Designing a minibinder against MPT46

The target is MPT46 from Nocardia cyriacigeorgica, or possibly one domain of it: MFAEKSTDVVAVTGESFDREVLHADGPVLVDFWAPWCTTCRAMAPMIAELAAEHAGRLTVAAIDAAAHPEPAHDYGVVSIPSILLFSGGTVQKRIVGVHTKASLLRELSDFLAAHASSTENLSNRPELEA

The starting design is a minibinder of 82 residues: QNYPGQQYLIIFRDGGKVKQLAFEKKEDEDEDDYEFYISDKDITKSKEEFLEELDDIFEKYDVDEKTKKQAKKLAKKFFKKR

The two are predicted to dock like this:
Amino acid sequence: MFAEKSTDVVAVTGESFDREVLHADGPVLVDFWAPWCTTCRAMAPMIAELAAEHAGRLTVAAIDAAAHPEPAHDYGVVSIPSILLFSGGTVQKRIVGVHTKASLLRELSDFLAAHASSTENLSNRPELEA
Amino acid sequence: QNYPGQQYLIIFRDGGKVKQLAFEKKEDEDEDDYEFYISDKDITKSKEEFLEELDDIFEKYDVDEKTKKQAKKLAKKFFKKR
């Protein structure tokens, strides 16, 4: 069922981005990369490790921005590698450039603490004033 | 620390097509020594139109100052060589 390296990371396209990222049932990490980007490829093993370690709590997706350019255009990604953290269909954080696994885990830990449980599961709107 | 390992990929619309201008940092020499390539060789957008699209992206997504400055520098360099 699971291919080795791709089993824990969802390969996303321009066509599947809406379903796999924007309408995911929880927080999503999206890795924007391109085949010519050697620093992006250097981070790939770390992204796969994060995906395996957070299975069930975080969807980890990767998109080849050169092959599927519309999401990078739509979300203002102008450099790679870039990691965008989504929750509820909106970007919550941008992590630009190459990072250590420890650095990514700190960023991710803060993000998951803020978004691990929706405080209002039945509402997608900001709190209304009385 | 700066954002090490940052390579630039600017995706833009030109003549109804989506095109890519990529700037890949060369390893050895100068931290500002980038090579560029593009997905389509026929660019009809002017430098001014391109920089306006970049500014719109930067404003919409609150892109950091270092990334904005470098992306614009590389784009201007690209159009100067044309």

The binder's first strand forms backbone hydrogen bonds with a target loop at V78 and I80. To one side lies the target's exposed W36, followed by C37, T38 and T39; to the other lies a target helix carrying P69, A72 and H73. Every structure and every change in binding described here is computed rather than measured. Each variant is made from the best design so far and compared with it, and its changes are dropped unless noted.

We begin with G5→K and I11→P. The binder's loop residue G5 hydrogen bonds through its backbone to the target's T39, and I11, on the first strand, rests against the target's P69 and H73. The pair is predicted to be very damaging. No reliable binding pose emerges, so neither change can be singled out.

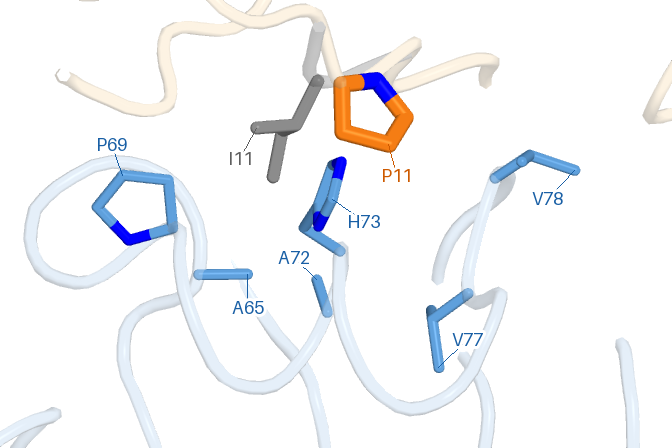
I11→P near the target's P69, A72 and H73, with the old side chain gray, the new one orange and target residues blue. In every panel, a dashed line is a polar contact in that particular model; the text follows the consensus of the predictions, so the two can differ.

Next come Q7→S and Q20→I. Q7, on the first strand, touches the target's W36 and pairs with the backbone of I80; Q20, on the second, hydrogen bonds to the target's A66 backbone. The prediction is heavy damage, with the binder's placement uncertain. Isoleucine cannot make a side-chain hydrogen bond, which may contribute.

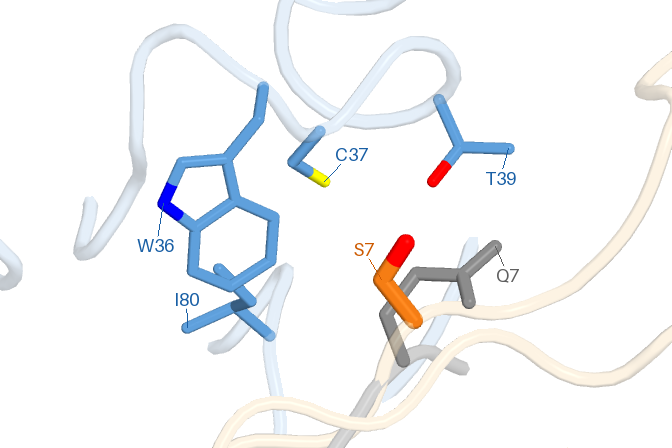
Q7→S beside the target's W36, C37 and I80.

Another variant combines I11→L, F12→Y and T67→L. I11 meets the target's P69 and H73, F12 grazes H73, and T67, in the binder's second helix, grazes the target's V78 and S79. These changes are predicted to be severely damaging. There is no trustworthy complex from which to read a cause.

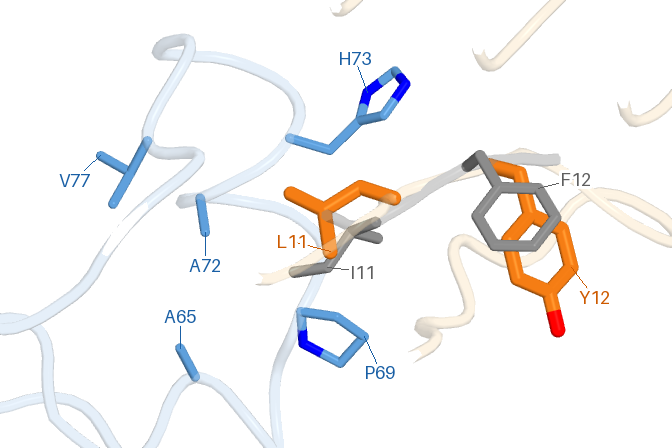
I11→L and F12→Y near the target's P69, A72 and H73.

Now consider Q7→Y with L9→K. Both old residues touch the target's W36, and L9 also meets A65 and I80 while pairing with the backbone of V78. Severe damage is predicted, and the pose is unresolved. Placing a charge among nonpolar side chains is a plausible cause, though the tyrosine may share the blame.

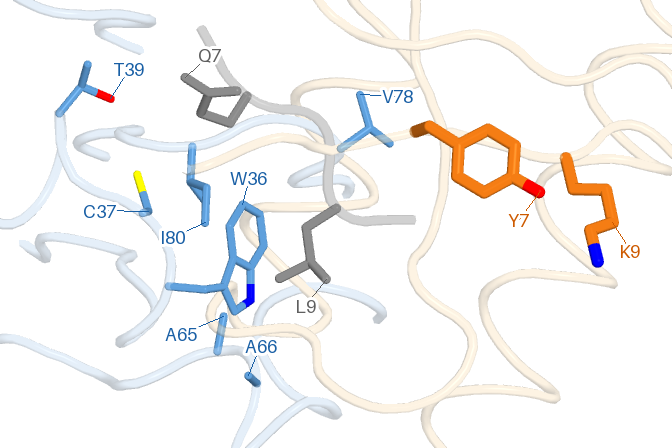
L9→K and Q7→Y, overlaid on the earlier pose, near the target's W36, A65 and I80.

The following variant carries P4→Y, G5→K and E24→Q. The backbones of P4 and G5 bond to the target's V98 and T39 respectively, and E24, on the second strand, lies against W36. The set is predicted to be tolerated, with little net change. Y4 loses steady contact, Q24 only brushes W36, and K5 keeps the T39 bond, probably because it needs no particular side chain.

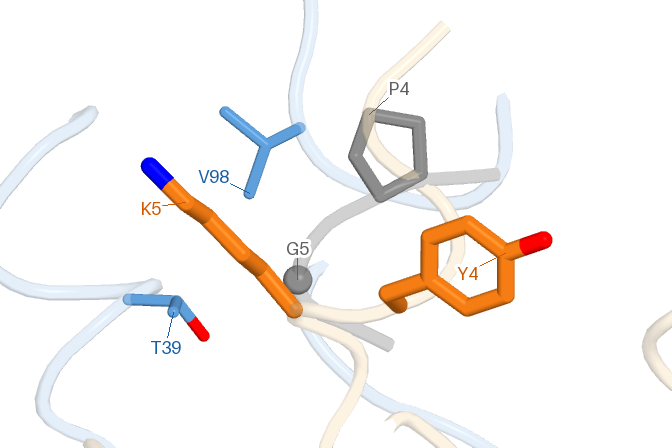
G5→K and P4→Y with the target's T39 and V98.

G5→Y and Q6→M alter the same binder loop, where G5 bonds to the target's T39 and Q6 hydrogen bonds to S79 and touches V96. Together they are predicted to be strongly damaging. No dependable pose remains; added bulk or the loss of glutamine's amide could be responsible.

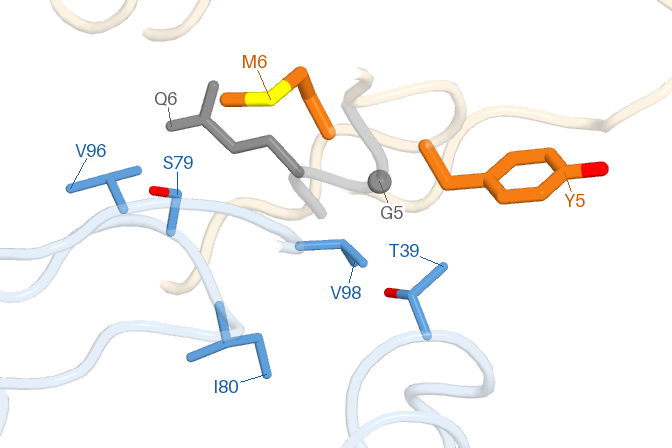
Q6→M and G5→Y, overlaid on the earlier pose, near the target's T39, S79 and V96.

Take next Q6→D, R13→Y and F58→G. Q6 bonds to the target's S79, R13 on the first strand touches H73, and F58 in the first helix covers V78. The predicted damage is large, and the binder cannot be placed with confidence. Glycine removes a hydrophobic ring and tends to destabilize helices, making it a reasonable suspect.

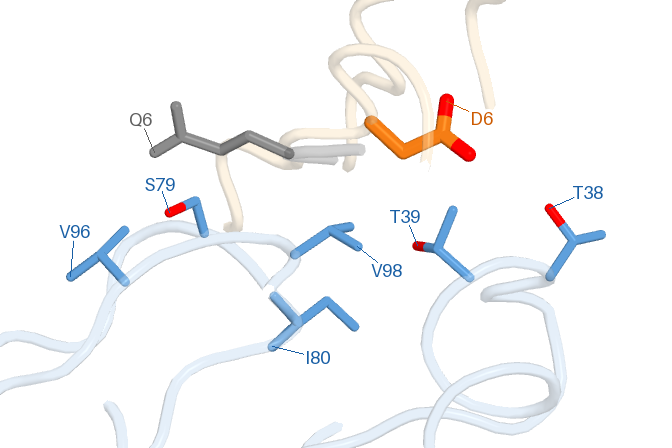
Q6→D near the target's S79, I80 and V96.

Q7→A, A22→G and E24→Q change the binder's first and second strands at positions that all touch the target's W36. This combination is predicted to be advantageous and becomes the best design so far. A7 keeps its W36 contact and backbone pairing with I80, while G22 only skims W36. Q24 now hydrogen bonds to the target's W36 backbone and to T38, and touches C37, although the binder's P4 and E53 lose their bonds to the target's V98 and H73. Since Q24 made no such bonds in the earlier variant, its smaller neighbours may let it settle closer.

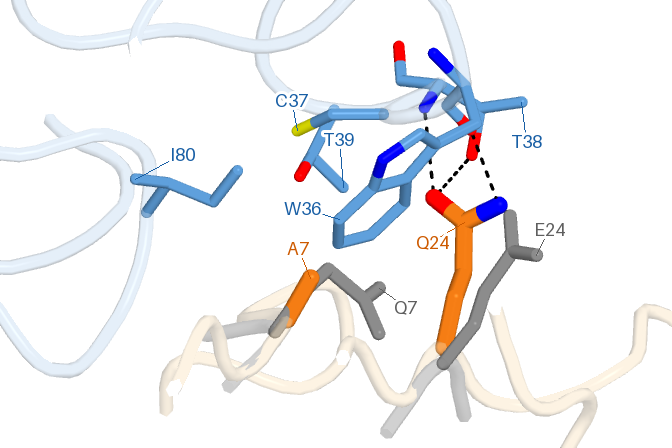
Q7→A and E24→Q beside the target's W36, C37 and T38.

On this background come I11→P and Q20→Y. I11 touches the target's P69, A72 and H73, and Q20 bonds to the A66 backbone. The pair is predicted to be highly advantageous, and both changes join the best design so far. P11 nestles against the target's A72, H73 and V78. Y20 lies against A66 and W36 and hydrogen bonds to the latter, and the binder's E53 regains its bond to H73. Tyrosine plausibly suits tryptophan by offering both a broad ring and a hydroxyl. Proline appeared in a very damaging variant earlier, so its value may depend on context, and neither change is tested alone.

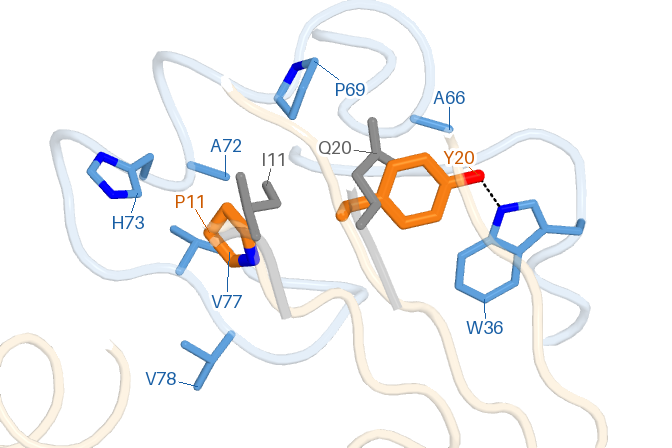
I11→P and Q20→Y with the target's W36, A66, A72, H73 and V78.

A7→V is then paired with V63→S. A7 bonds to the backbone of the target's I80, and V63, in a binder loop, lightly touches the target's G76 and V78. The result is predicted to be very damaging, leaving no credible pose. Branched valine may fit poorly at position 7, or serine may weaken the binder's own packing.

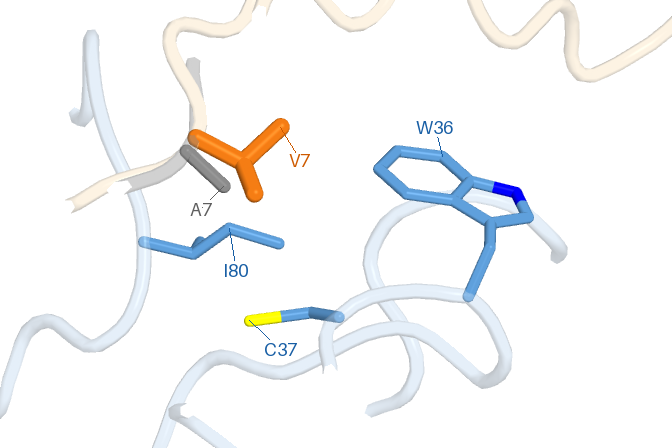
A7→V near the target's W36, C37 and I80.

We turn to P11→F and Y61→K. P11 meets the target's A72, H73 and V78; Y61, in the first helix, bonds to the target's D74 backbone and rests against Y75, G76 and R94. Heavy damage is predicted. F11 reaches P69 but leaves V78, and the binder's L9 loses the target's A65 and A66. K61 retains only G76 and sits near the positively charged R94. Repulsion and lost packing probably outweigh a new salt bridge from the binder's R13 to the target's E70.

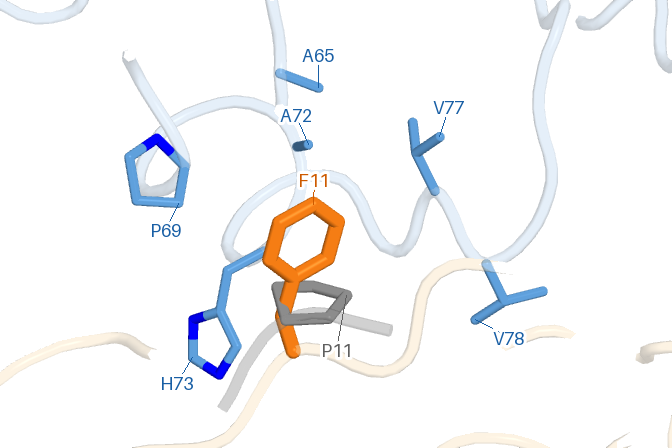
P11→F among the target's P69, A72, H73 and V78.

P4→Y, S46→T and F50→L affect two binder loop positions and one in the first helix, none now in steady contact with the target. They are predicted to be damaging. Y4 just grazes the target's T39, while the binder's E53, I57 and Y61 lose, respectively, the H73 bond, the G76 contact and the D74 bond. The effect seems indirect, perhaps a shift of that helix.

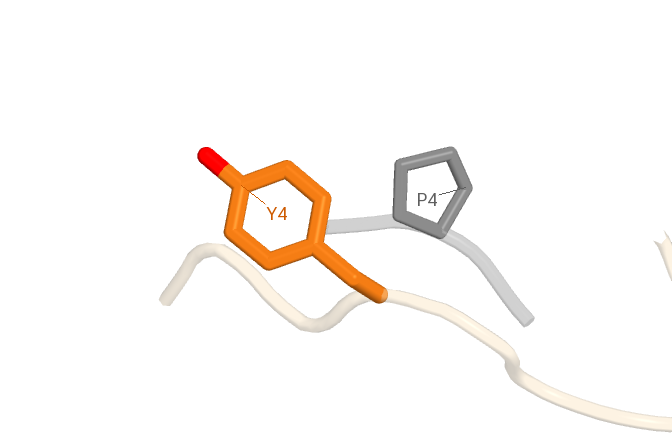
P4→Y, with the earlier binder overlaid on the new pose and no target residue near enough to draw.

Next are G22→S, Y37→F and E53→Y. G22 skims the target's W36, Y37 on the binder's third strand leans against it, and E53 hydrogen bonds to H73. This variant is predicted to be badly damaging. F37 and Y53 make no lasting target contact. S22 presses against W36, while the binder's Y20 loses its hold on that residue and Q24 its bond to the W36 backbone. Even a small side chain at 22 may disturb this arrangement.

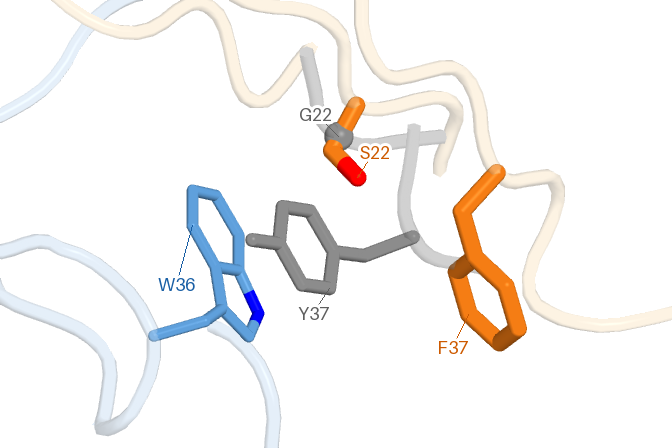
G22→S and Y37→F around the target's W36.

With Q6→Y and Y8→M, the old Q6 only brushes the target's T39 and I80, while Y8, on the first strand, lies against S79. The prediction is that they are damaging. Y6 grazes T39, M8 makes only glancing contacts, and the binder's I57 leaves the target's G76. Flexible methionine may cover S79 less well than a flat ring.

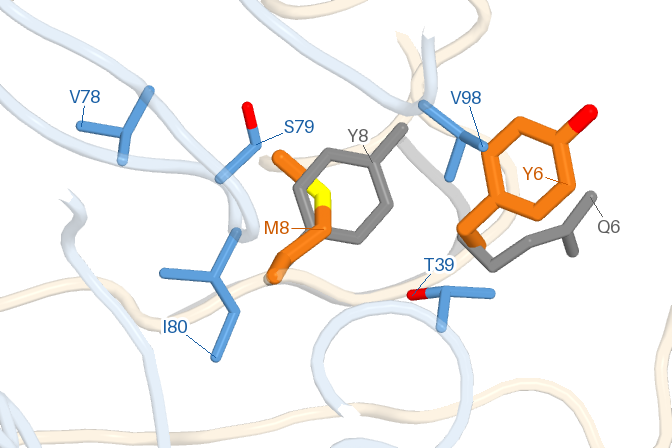
Q6→Y and Y8→M near the target's T39, V78 and S79.

Q6→K and F23→L replace marginal contacts, Q6 with the target's T39 and I80, and F23, on the second strand, with W36. They are predicted to be damaging. K6 reaches the target's S79 and L23 stays marginal, but the binder's first helix loses its bonds to H73 and D74 and its I57 contact with G76. The local contacts do not explain why.

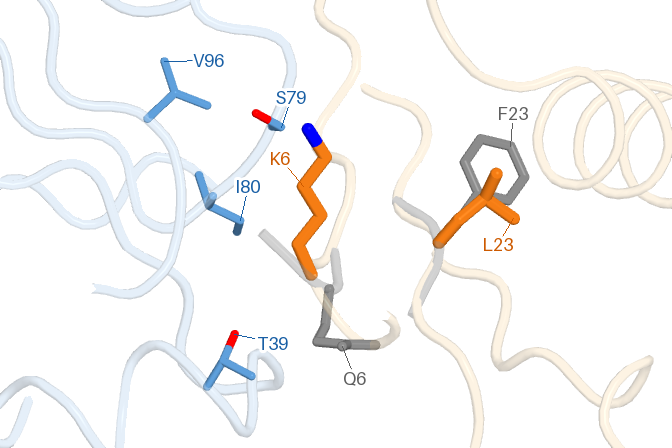
Q6→K and F23→L with the target's T39, S79 and I80.

Now take P11→Y, F23→Y and Q24→E. P11 sits against the target's A72, H73 and V78, F23 grazes W36, and Q24 bonds to the backbones of W36 and T38. The predicted outcome is strongly damaging. Y11 bonds to the target's A65 backbone but leaves V78, Y23 remains peripheral, and E24 bonds to T38 and T39. The binder's Y20 loses W36, and L9 loses A66. As with phenylalanine, a large ring at 11 may displace neighbouring contacts, costing more than the new hydrogen bonds return.

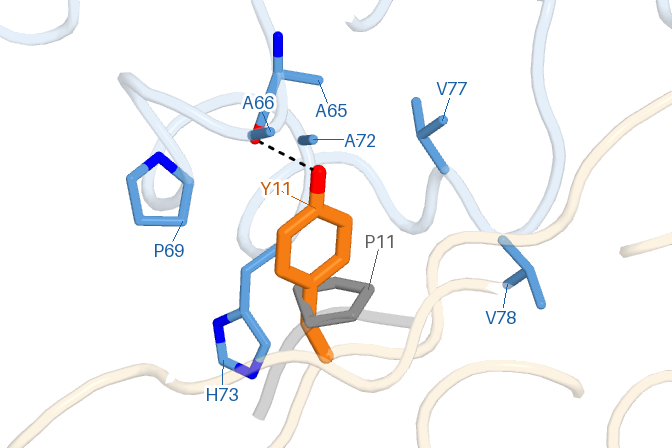
P11→Y among the target's A65, P69, A72 and H73.

The best design overall carries Q7→A, I11→P, Q20→Y, A22→G and E24→Q. It has a confidently modelled interface and is predicted to bind far better than the start: QNYPGQAYLIPFRDGGKVKYLGFQKKEDEDEDDYEFYISDKDITKSKEEFLEELDDIFEKYDVDEKTKKQAKKLAKKFFKKR

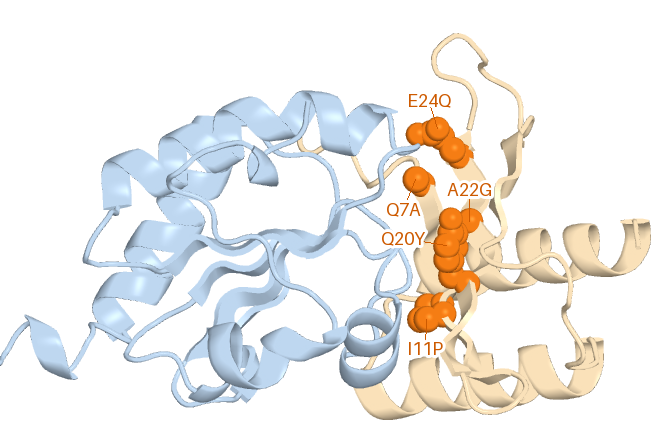
The final complex, with the target pale blue, the binder pale orange and side chains that differ from the start as orange spheres.

The predictions favor a binder strand whose positions 7 and 9 pair with the backbone of the target's I80 and V78, with small alanine at 7, tyrosine at 8, nonpolar leucine at 9 and compact proline at 11. Around the target's W36 they favor binder tyrosines at 20 and 37, glycine at 22 to leave room, and glutamine at 24 to bond with the target backbone. From the binder's first helix, they favor E53 bonding to the target's H73, I57 against G76, and Y61 spanning D74 to G76 and R94.

The predictions disfavor charge at binder position 9, large rings at 11, extra bulk at 7 or 22, and a positive charge facing the target's R94. Because the changes come in groups, these preferences are inferences about combinations, and each position should be judged with its neighbours.